# Side-chain swaps in a nanobody against a TfoX domain protein

The target was a TfoX N-terminal domain-containing protein from Actinomycetes, possibly a single domain of the full protein.

Target sequence: MVTEDERRVADASRERLAGLAGPFLSRPGVTWGRMFSTEGLGVRGKIFAVVTHVGDLMAKVPEARADELVADGKVTRMIMRGREMREWVVSPADADDAAWIALLDESYAYLDAITPGG

The binding site consisted mostly of loops, with a few helical residues, and the binder was a 126-residue nanobody.

Starting binder sequence: QVQLVESGGGLVQAGGSLRLSCAASGRIFKILNMGWYRQAPGKQRELVAAIYYDGATDYGDFVKGRFTISRGNAKNTVYLQMNSLSVEDTAVYYCAALIIEPPEGGGRDPDFSFYWGQGTQVTVSS

Folding the sequences together gives this model.
Amino acid sequence: MVTEDERRVADASRERLAGLAGPFLSRPGVTWGRMFSTEGLGVRGKIFAVVTHVGDLMAKVPEARADELVADGKVTRMIMRGREMREWVVSPADADDAAWIALLDESYAYLDAITPGG
Amino acid sequence: QVQLVESGGGLVQAGGSLRLSCAASGRIFKILNMGWYRQAPGKQRELVAAIYYDGATDYGDFVKGRFTISRGNAKNTVYLQMNSLSVEDTAVYYCAALIIEPPEGGGRDPDFSFYWGQGTQVTVSS
Repeated sequence: MVTEDERRVADASRERLAGLAGPFLSRPGVTWGRMFSTEGLGVRGKIFAVVTHVGDLMAKVPEARADELVADGKVTRMIMRGREMREWVVSPADADDAAWIALLDESYAYLDAITPGG
Repeated sequence: QVQLVESGGGLVQAGGSLRLSCAASGRIFKILNMGWYRQAPGKQRELVAAIYYDGATDYGDFVKGRFTISRGNAKNTVYLQMNSLSVEDTAVYYCAALIIEPPEGGGRDPDFSFYWGQGTQVTVSS
């Protein structure tokens, strides 16, 4: 069961991301999506960043950048089936807005570049 | 690609119970979240229940403990046990999932995509 504290953090993070999303939503092909407690941004159908049910921001960036961000202590790697993802990183809910904006910019640029054009 | 297939809907008397199931099939690396929305005619789609990759669950406020979401022993299946149904529960119930698909090669990580089922009708008669 999602706890009340987790729901409160996730709600705050979703509102926070929505407040930061405007400049991204004005870019061609960028859309907002929500499924359950997961809410975020995609470009031409591919999700580049979402807020999770616990309020963290997950984003996809080039592996070399993920390496740098992890080494700087800014993010952790997403773990799936006991394996660290190369490109998916997790920024905590309490990271500041500048950190989230920078991560969103990088993830958008990456997914925009690798997603076939519309 | 991935498909979500619902089953278990139908007609039931008020006070009764139904169990919905949803099975995800196709090229699936991992399901990040899975669950149910519902939509009655003329209303917006609303959350019924969700289960997340870490086992956490979430429910719409109207559920009030009457419904329980669970994972099946079968991979990529969720169930919704609906008890104490009333006419206000009449709606089309949609399975939904955020699914991580296997990479298309080249050492890249998988992508995330939203998937929806076609819906199953639940009708509660008074």

Numbering runs sequentially along each chain and follows no antibody scheme. All structures and binding changes here were computed from predicted interfaces, and none was measured.

In the starting complex, target Phe36 lay among binder Asn33, Tyr37, Leu47, Ala50, Tyr52 and Ala96. The binder's CDR2 loop met target Val2, Arg7, Ser37 and His53. Its long CDR3 reached hydrophobic target residues, including Met35, Ile47, Met58, Met78, Met80 and Trp88, and the charged Lys46, Lys60, Arg86 and Glu87. Each variant was made from the best design so far, called the working design, and compared with it.

## 1. F114M

The way I read the prediction, F114M was a non-event for binding. In CDR3, Phe114 rested against target Gly33, Met35 and Ile47. Methionine kept those partners and added target Arg34, which suggested that a flexible hydrophobic chain could cover this patch about as well as a ring. Phe114 stayed.

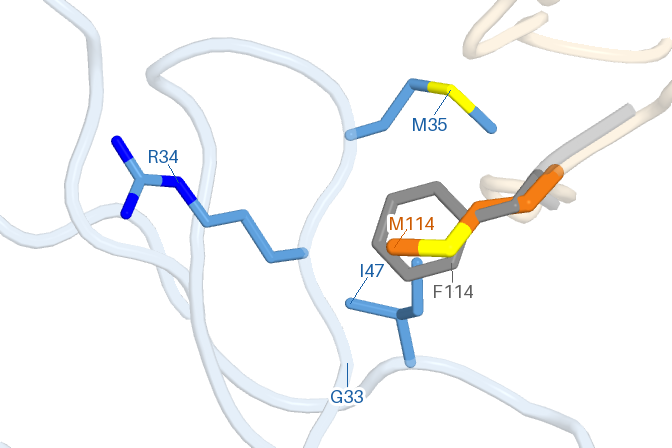
F114M beside target Gly33, Arg34, Met35 and Ile47, with the old side chain in gray, the new one in orange and target residues in blue. Each close-up shows one of several predicted models, with close polar atoms joined by dashes; only those that persist from model to model count as bonds in the text.

## 2. L98I

The L98I variant looked like neither a better nor a worse predicted binder than the working design. Leu98 in CDR3 touched target Thr38, and isoleucine reached target Met35 as well. These side chains are equal in size and differ in branching, so the swap probably changed the buried surface little. Leucine was retained.

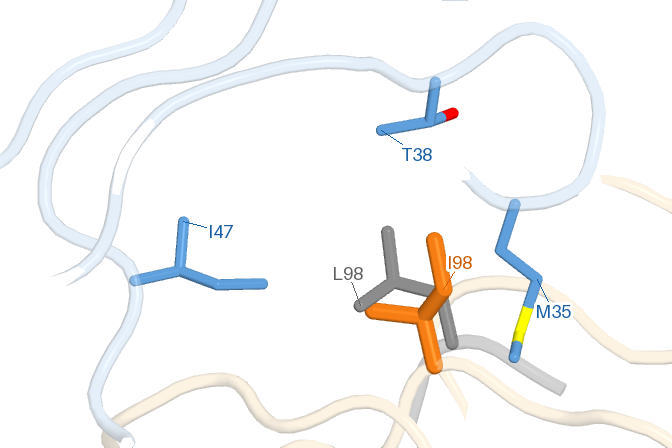
L98I with target Met35, Thr38 and Ile47.

## 3. R108Y

In the model, the R108Y variant seemed to bind about as strongly as the working design. Arg108 in CDR3 only grazed target Glu87, Tyr110 and Ile114. Tyrosine lay against target Arg86 and Glu87, with a hydrogen bond from its backbone to the latter. Binder Asn33 also gained a hydrogen bond to the backbone of target Met35. The added contacts brought no clear advantage, and the swap was dropped.

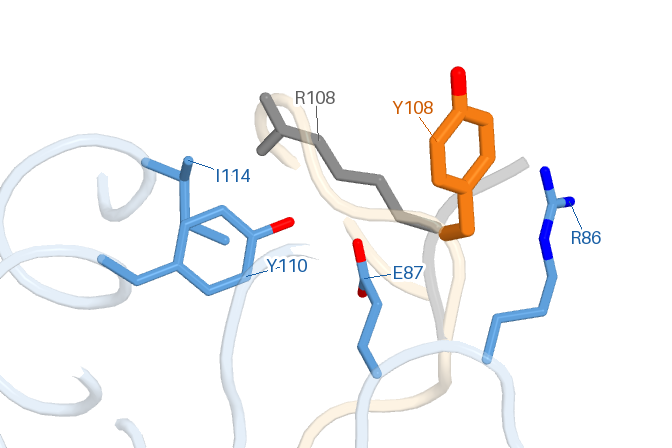
R108Y with target Arg86, Glu87, Tyr110 and Ile114.

## 4. Y115V

For predicted binding, Y115V was neutral. Tyr115 in CDR3 made only glancing contact with target Met35, as did valine. A side chain so far to the margin presumably had little to lose by shrinking. The working design kept tyrosine.

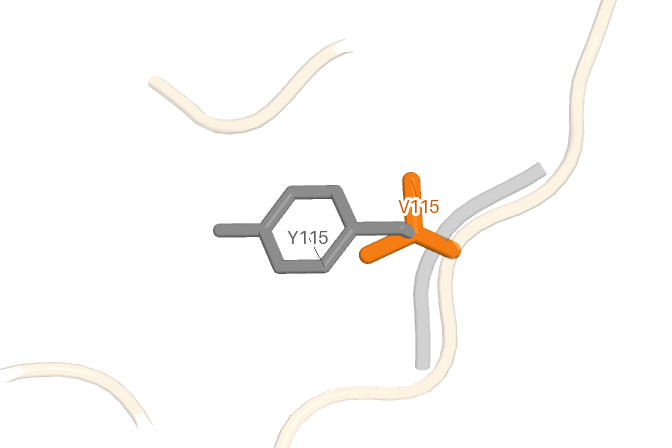
Y115V, with no target residue close enough to be drawn.

## 5. R108N

The R108N variant was predicted to bind about as tightly as the working design. Arginine's faint contacts gave way to a hydrogen bond from the binder backbone to target Glu87, and binder Asn33 again bonded to the backbone of target Met35. With arginine, tyrosine and asparagine all faring alike, side-chain identity appeared to matter little here. Arg108 remained.

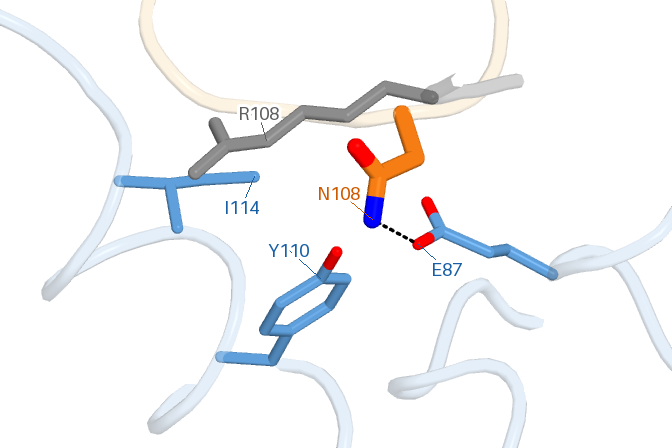
R108N with target Glu87, Tyr110 and Ile114.

## 6. Y52F

What Y52F did to modelled binding was leave it as it was. Tyr52 in CDR2 sat against target Val2, Phe36, Ser37 and His53, and hydrogen-bonded to both the side chain and backbone of Ser37. Phenylalanine, lacking the hydroxyl, lost Ser37 but kept the others. Those bonds may have been worth little, since polar groups must give up water to form them. The swap was not kept.

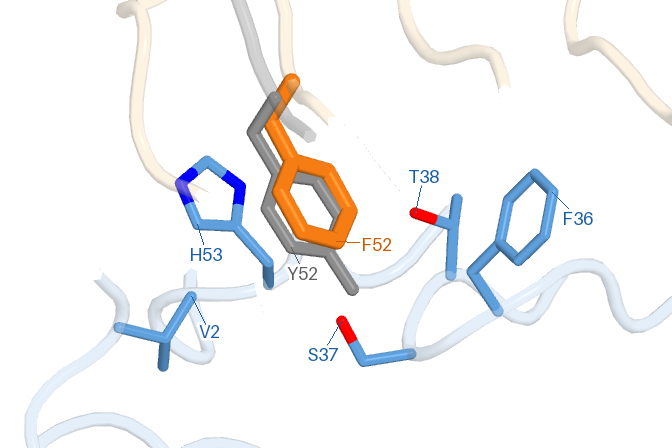
Y52F with target Val2, Phe36, Ser37, Thr38 and His53.

## 7. L32F

As I see it, L32F was a gain for predicted binding. Leu32 in CDR1 scarcely reached target Met58 and Met78, whereas phenylalanine settled against both and against target Met80. Methionine's flexible, polarizable side chain fits well around aromatic rings, so the larger residue probably filled a hydrophobic space that leucine had left open. L32F entered the working design.

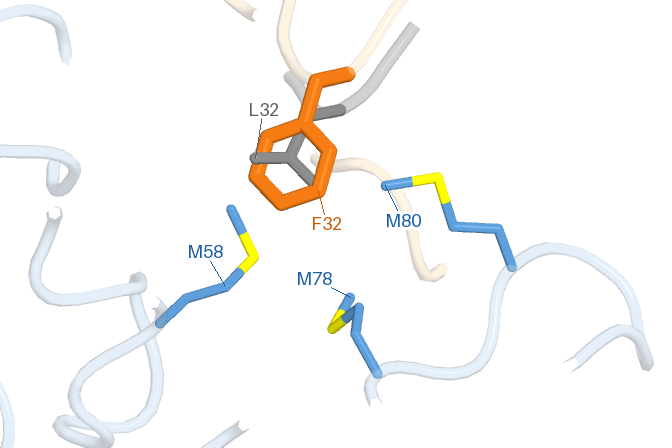
L32F with target Met58, Met78 and Met80.

## 8. N33F

The N33F variant looked like a worse binder than the working design in the prediction. Asn33 in CDR1 touched target Phe36 and hydrogen-bonded to target Thr38. Phenylalanine contacted both, plus target Met35, but could not make that bond.

The neighbors changed too. Binder Tyr52 lost its packing against target Phe36 and Ser37, and binder Tyr53 traded target His53 for Met80. Binder Lys30 gained contact with target Met80, and binder Asp58 a hydrogen bond to target Ser37. The ring may have cost a useful polar bond while crowding a well-fitted region. Asn33 stayed.

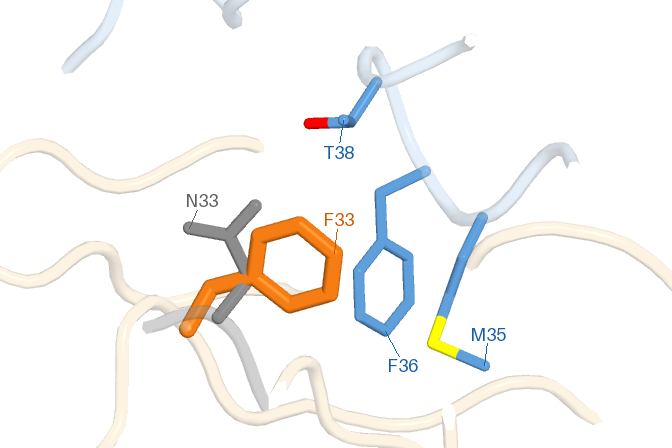
N33F with target Met35, Phe36 and Thr38.

## 9. E104D

It seemed from the model that the E104D variant bound about as strongly as the working design. Glu104 in CDR3 merely brushed target Pro116, while the shorter aspartate formed a salt bridge with target Lys46. Meanwhile, binder Arg108 left target Ile114, bonded through its backbone to target Glu87 and approached the like charge of target Arg86. These effects may have offset one another, and Glu104 was retained.

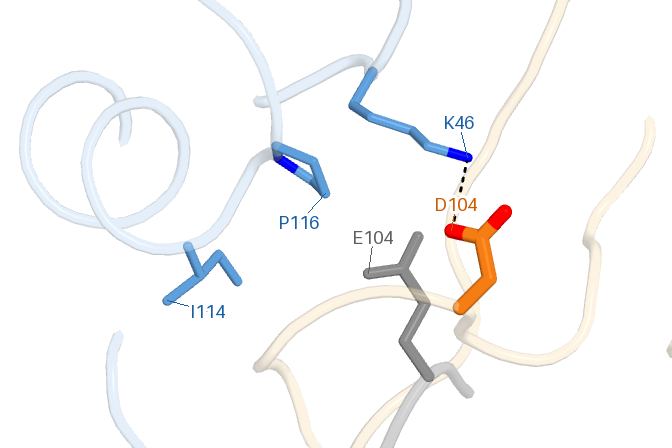
E104D with target Lys46, Ile114 and Pro116.

## 10. G107S

For computed binding, G107S was neutral. Gly107 in CDR3 had only slight contact with target Arg86 and Glu87. Serine hydrogen-bonded to target Lys60 and Glu87, and binder Glu104 paired with target Lys46. However, binder Asp109 lost a backbone hydrogen bond to target Glu87, binder Phe112 lost target Met80, and binder Arg108 left target Ile114 and neared target Arg86. The loop apparently exchanged one set of interactions for an equivalent one, and glycine stayed.

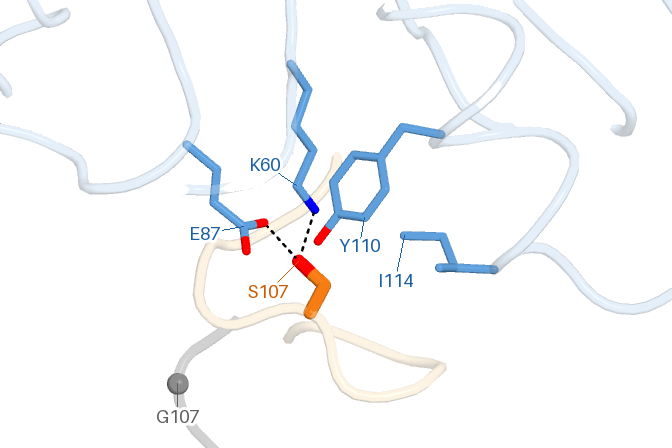
G107S, with the old binder laid onto the new pose, beside target Lys60, Glu87, Tyr110 and Ile114.

## 11. D58M

The D58M variant was expected to bind about as tightly as the working design. Asp58 in CDR2 touched target Val2 and formed a salt bridge with target Arg7. Methionine gave up the bridge and lay against target Val2 and Ser37. Binder Tyr52 lost its hold on Ser37 and bonded to the backbone of target Phe36 instead, while binder Lys30 gained target Met80. The salt bridge thus appeared replaceable, but the swap was not carried forward.

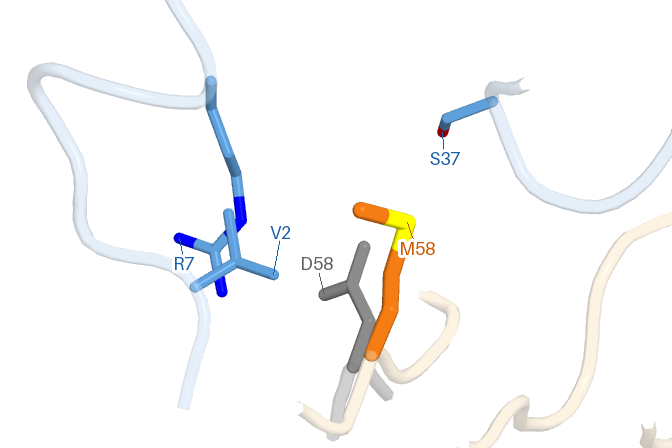
D58M with target Val2, Arg7 and Ser37.

## 12. T57I

T57I left predicted binding essentially unchanged. Thr57 in CDR2 shared a backbone-to-backbone hydrogen bond with target Val2. Isoleucine, likewise beta-branched, preserved it and added contact with target Met1. Elsewhere, target Met80 gained binder Lys30 but lost binder Phe112, binder Tyr52 lost its bond to the backbone of target Ser37, and binder Arg71 neared the like-charged target Arg81. Contact with a possibly mobile chain end may have offered little. Thr57 remained.

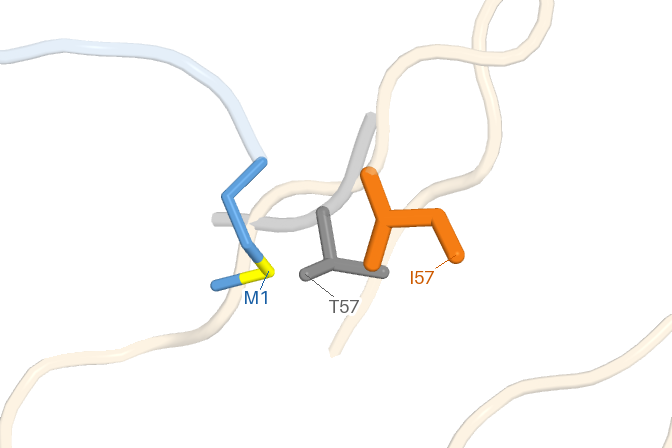
T57I with target Met1.

## 13. D58K

By my reading of the model, D58K made no real difference to binding. Lysine lost aspartate's contact with target Val2 and its salt bridge with target Arg7. It hydrogen-bonded to target Ser37, where binder Tyr52 lost its packing and its bond to the backbone. Tolerance of even a charge reversal reinforced the inference that the bridge contributed little. Asp58 stayed.

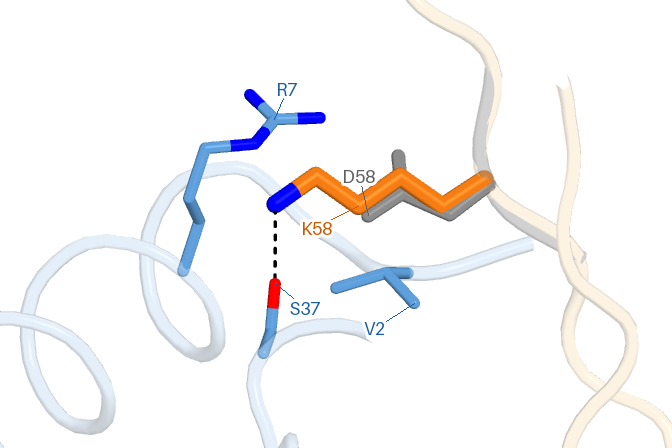
D58K with target Val2, Arg7 and Ser37.

## 14. Y53R

The Y53R variant looked no better and no worse than the working design in predicted binding. Tyr53 in CDR2 leaned on target His53 and Met78, whereas arginine hydrogen-bonded to the backbone of target Ile79. Binder Arg108 shifted from target Ile114 toward Glu87 and Arg86, and binder Phe112 lost target Met80. New polar contacts may have roughly repaid the lost aromatic packing. Tyrosine was retained.

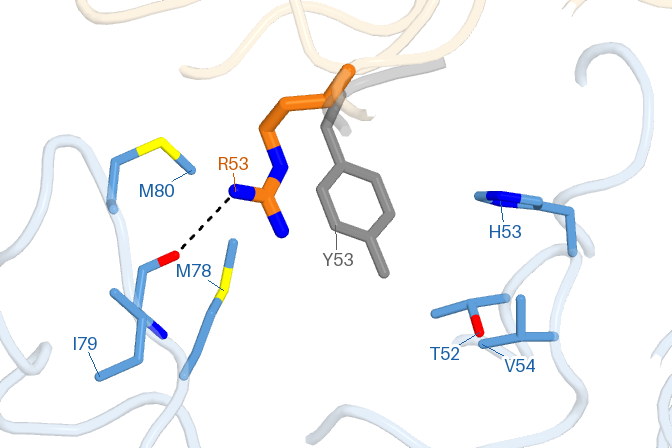
Y53R with target Thr52, His53, Val54, Met78, Ile79 and Met80.

## 15. Y52W

The Y52W variant seemed, as modelled, to bind about as strongly as the working design. Tryptophan kept tyrosine's contacts with target Phe36, Ser37 and His53, lost Val2, and hydrogen-bonded to target Thr38 and His53 instead of Ser37. Binder Leu98 gained target Met35, while binder Tyr53 lost target His53. All three aromatics fared alike here, suggesting that no particular hydrogen bond was essential. Tyr52 stayed.

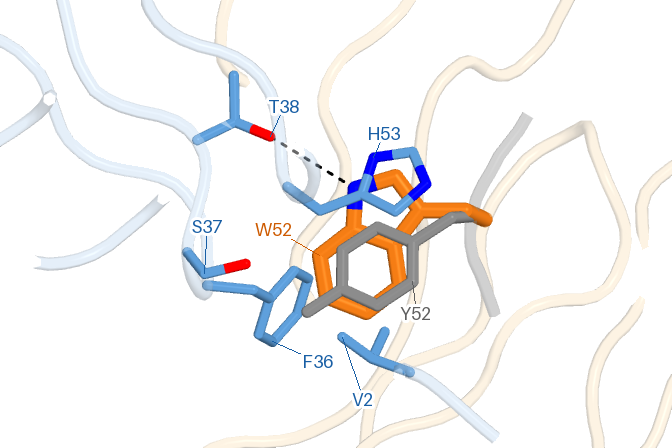
Y52W with target Val2, Phe36, Ser37, Thr38 and His53.

## 16. K30S

For predicted binding, K30S was beneficial. In the working design, Lys30 of CDR1 lay against target Arg81, and serine did the same. Binder Phe32 traded target Met78 for Thr38, and binder Leu98 gained target Met35. These contacts did not clearly explain the gain, though removing a long, positive side chain beside an arginine may have eased repulsion. K30S joined L32F in the working design.

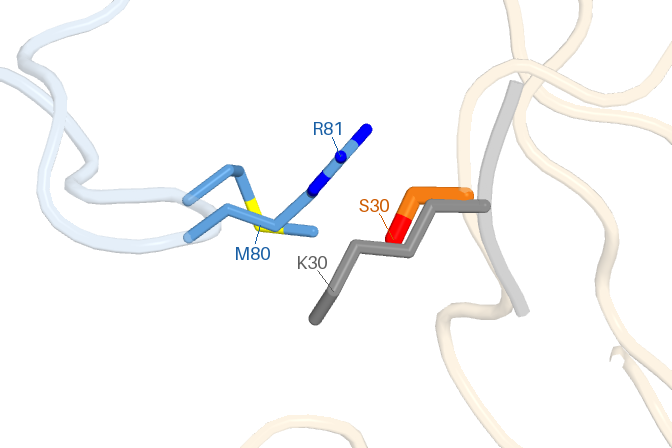
K30S with target Met80 and Arg81.

## 17. F112A

The F112A variant was predicted to bind more tightly than the working design. Phe112 in CDR3 contacted target Ile47, Met58 and Trp88. Alanine lost Met58, kept the others and formed a backbone-to-backbone hydrogen bond with Ile47. Binder Phe32 regained target Met78 and the backbone of binder Pro110 bonded to target Lys60, although binder Asp109 lost its bond to the backbone of target Trp88. Removing the ring plausibly let the CDR3 backbone approach the target and left more room for Phe32. F112A was carried forward.

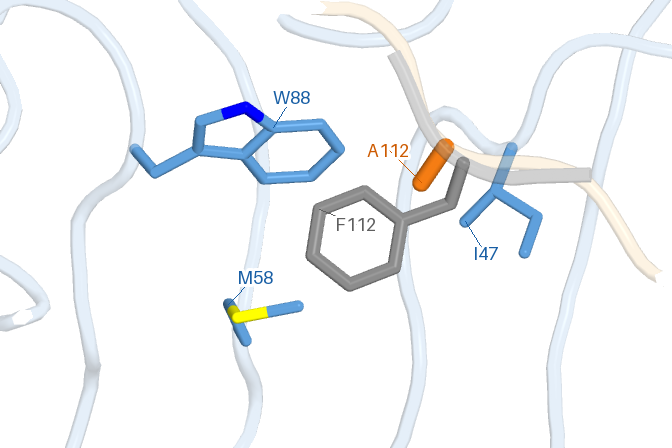
F112A with target Ile47, Met58 and Trp88.

## The final design and what the target favored

The best design combined L32F, K30S and F112A. Its predicted binding was far better than that of the start, and its interface was modelled with confidence.

Final binder sequence: QVQLVESGGGLVQAGGSLRLSCAASGRIFSIFNMGWYRQAPGKQRELVAAIYYDGATDYGDFVKGRFTISRGNAKNTVYLQMNSLSVEDTAVYYCAALIIEPPEGGGRDPDASFYWGQGTQVTVSS

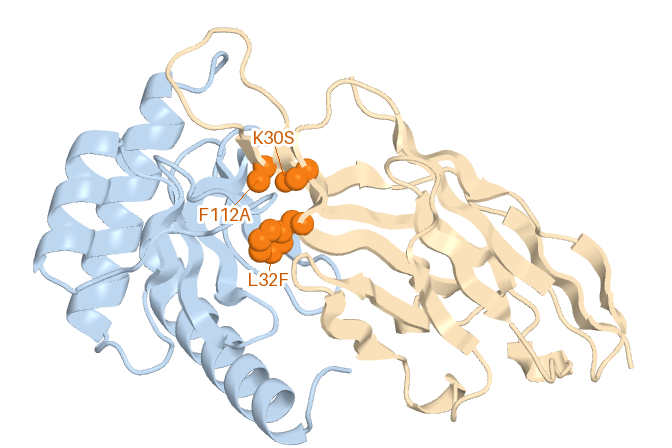
The whole final complex, with the target in pale blue, the binder in pale orange and the side chains changed by K30S, L32F and F112A as orange spheres.

The predictions favored an aromatic ring at binder position 32, against target Met58, Met78 and Met80. They also favored a small, uncharged residue at binder position 30, beside target Arg81, and a small one at 112, where the backbone could pair with target Ile47.

Other contacts persisted from the start. Binder Tyr37, Leu47, Ala50 and Ala96 surrounded target Phe36, while binder Asp109, Pro110 and Asp111 engaged target Lys46, Lys60 and Met85 through Trp88. None was varied, so their importance was inferred from contacts alone. Binder position 52 accepted each aromatic tried, and 98 and 114 each accepted another hydrophobic residue.

Swaps at binder positions 53, 57, 58, 104, 107, 108 and 115 offered no clear predicted benefit, even when they added a hydrogen bond or salt bridge. The swap to avoid was a bulky ring at binder position 33, where the predictions favored the compact, polar asparagine that hydrogen-bonded to target Thr38.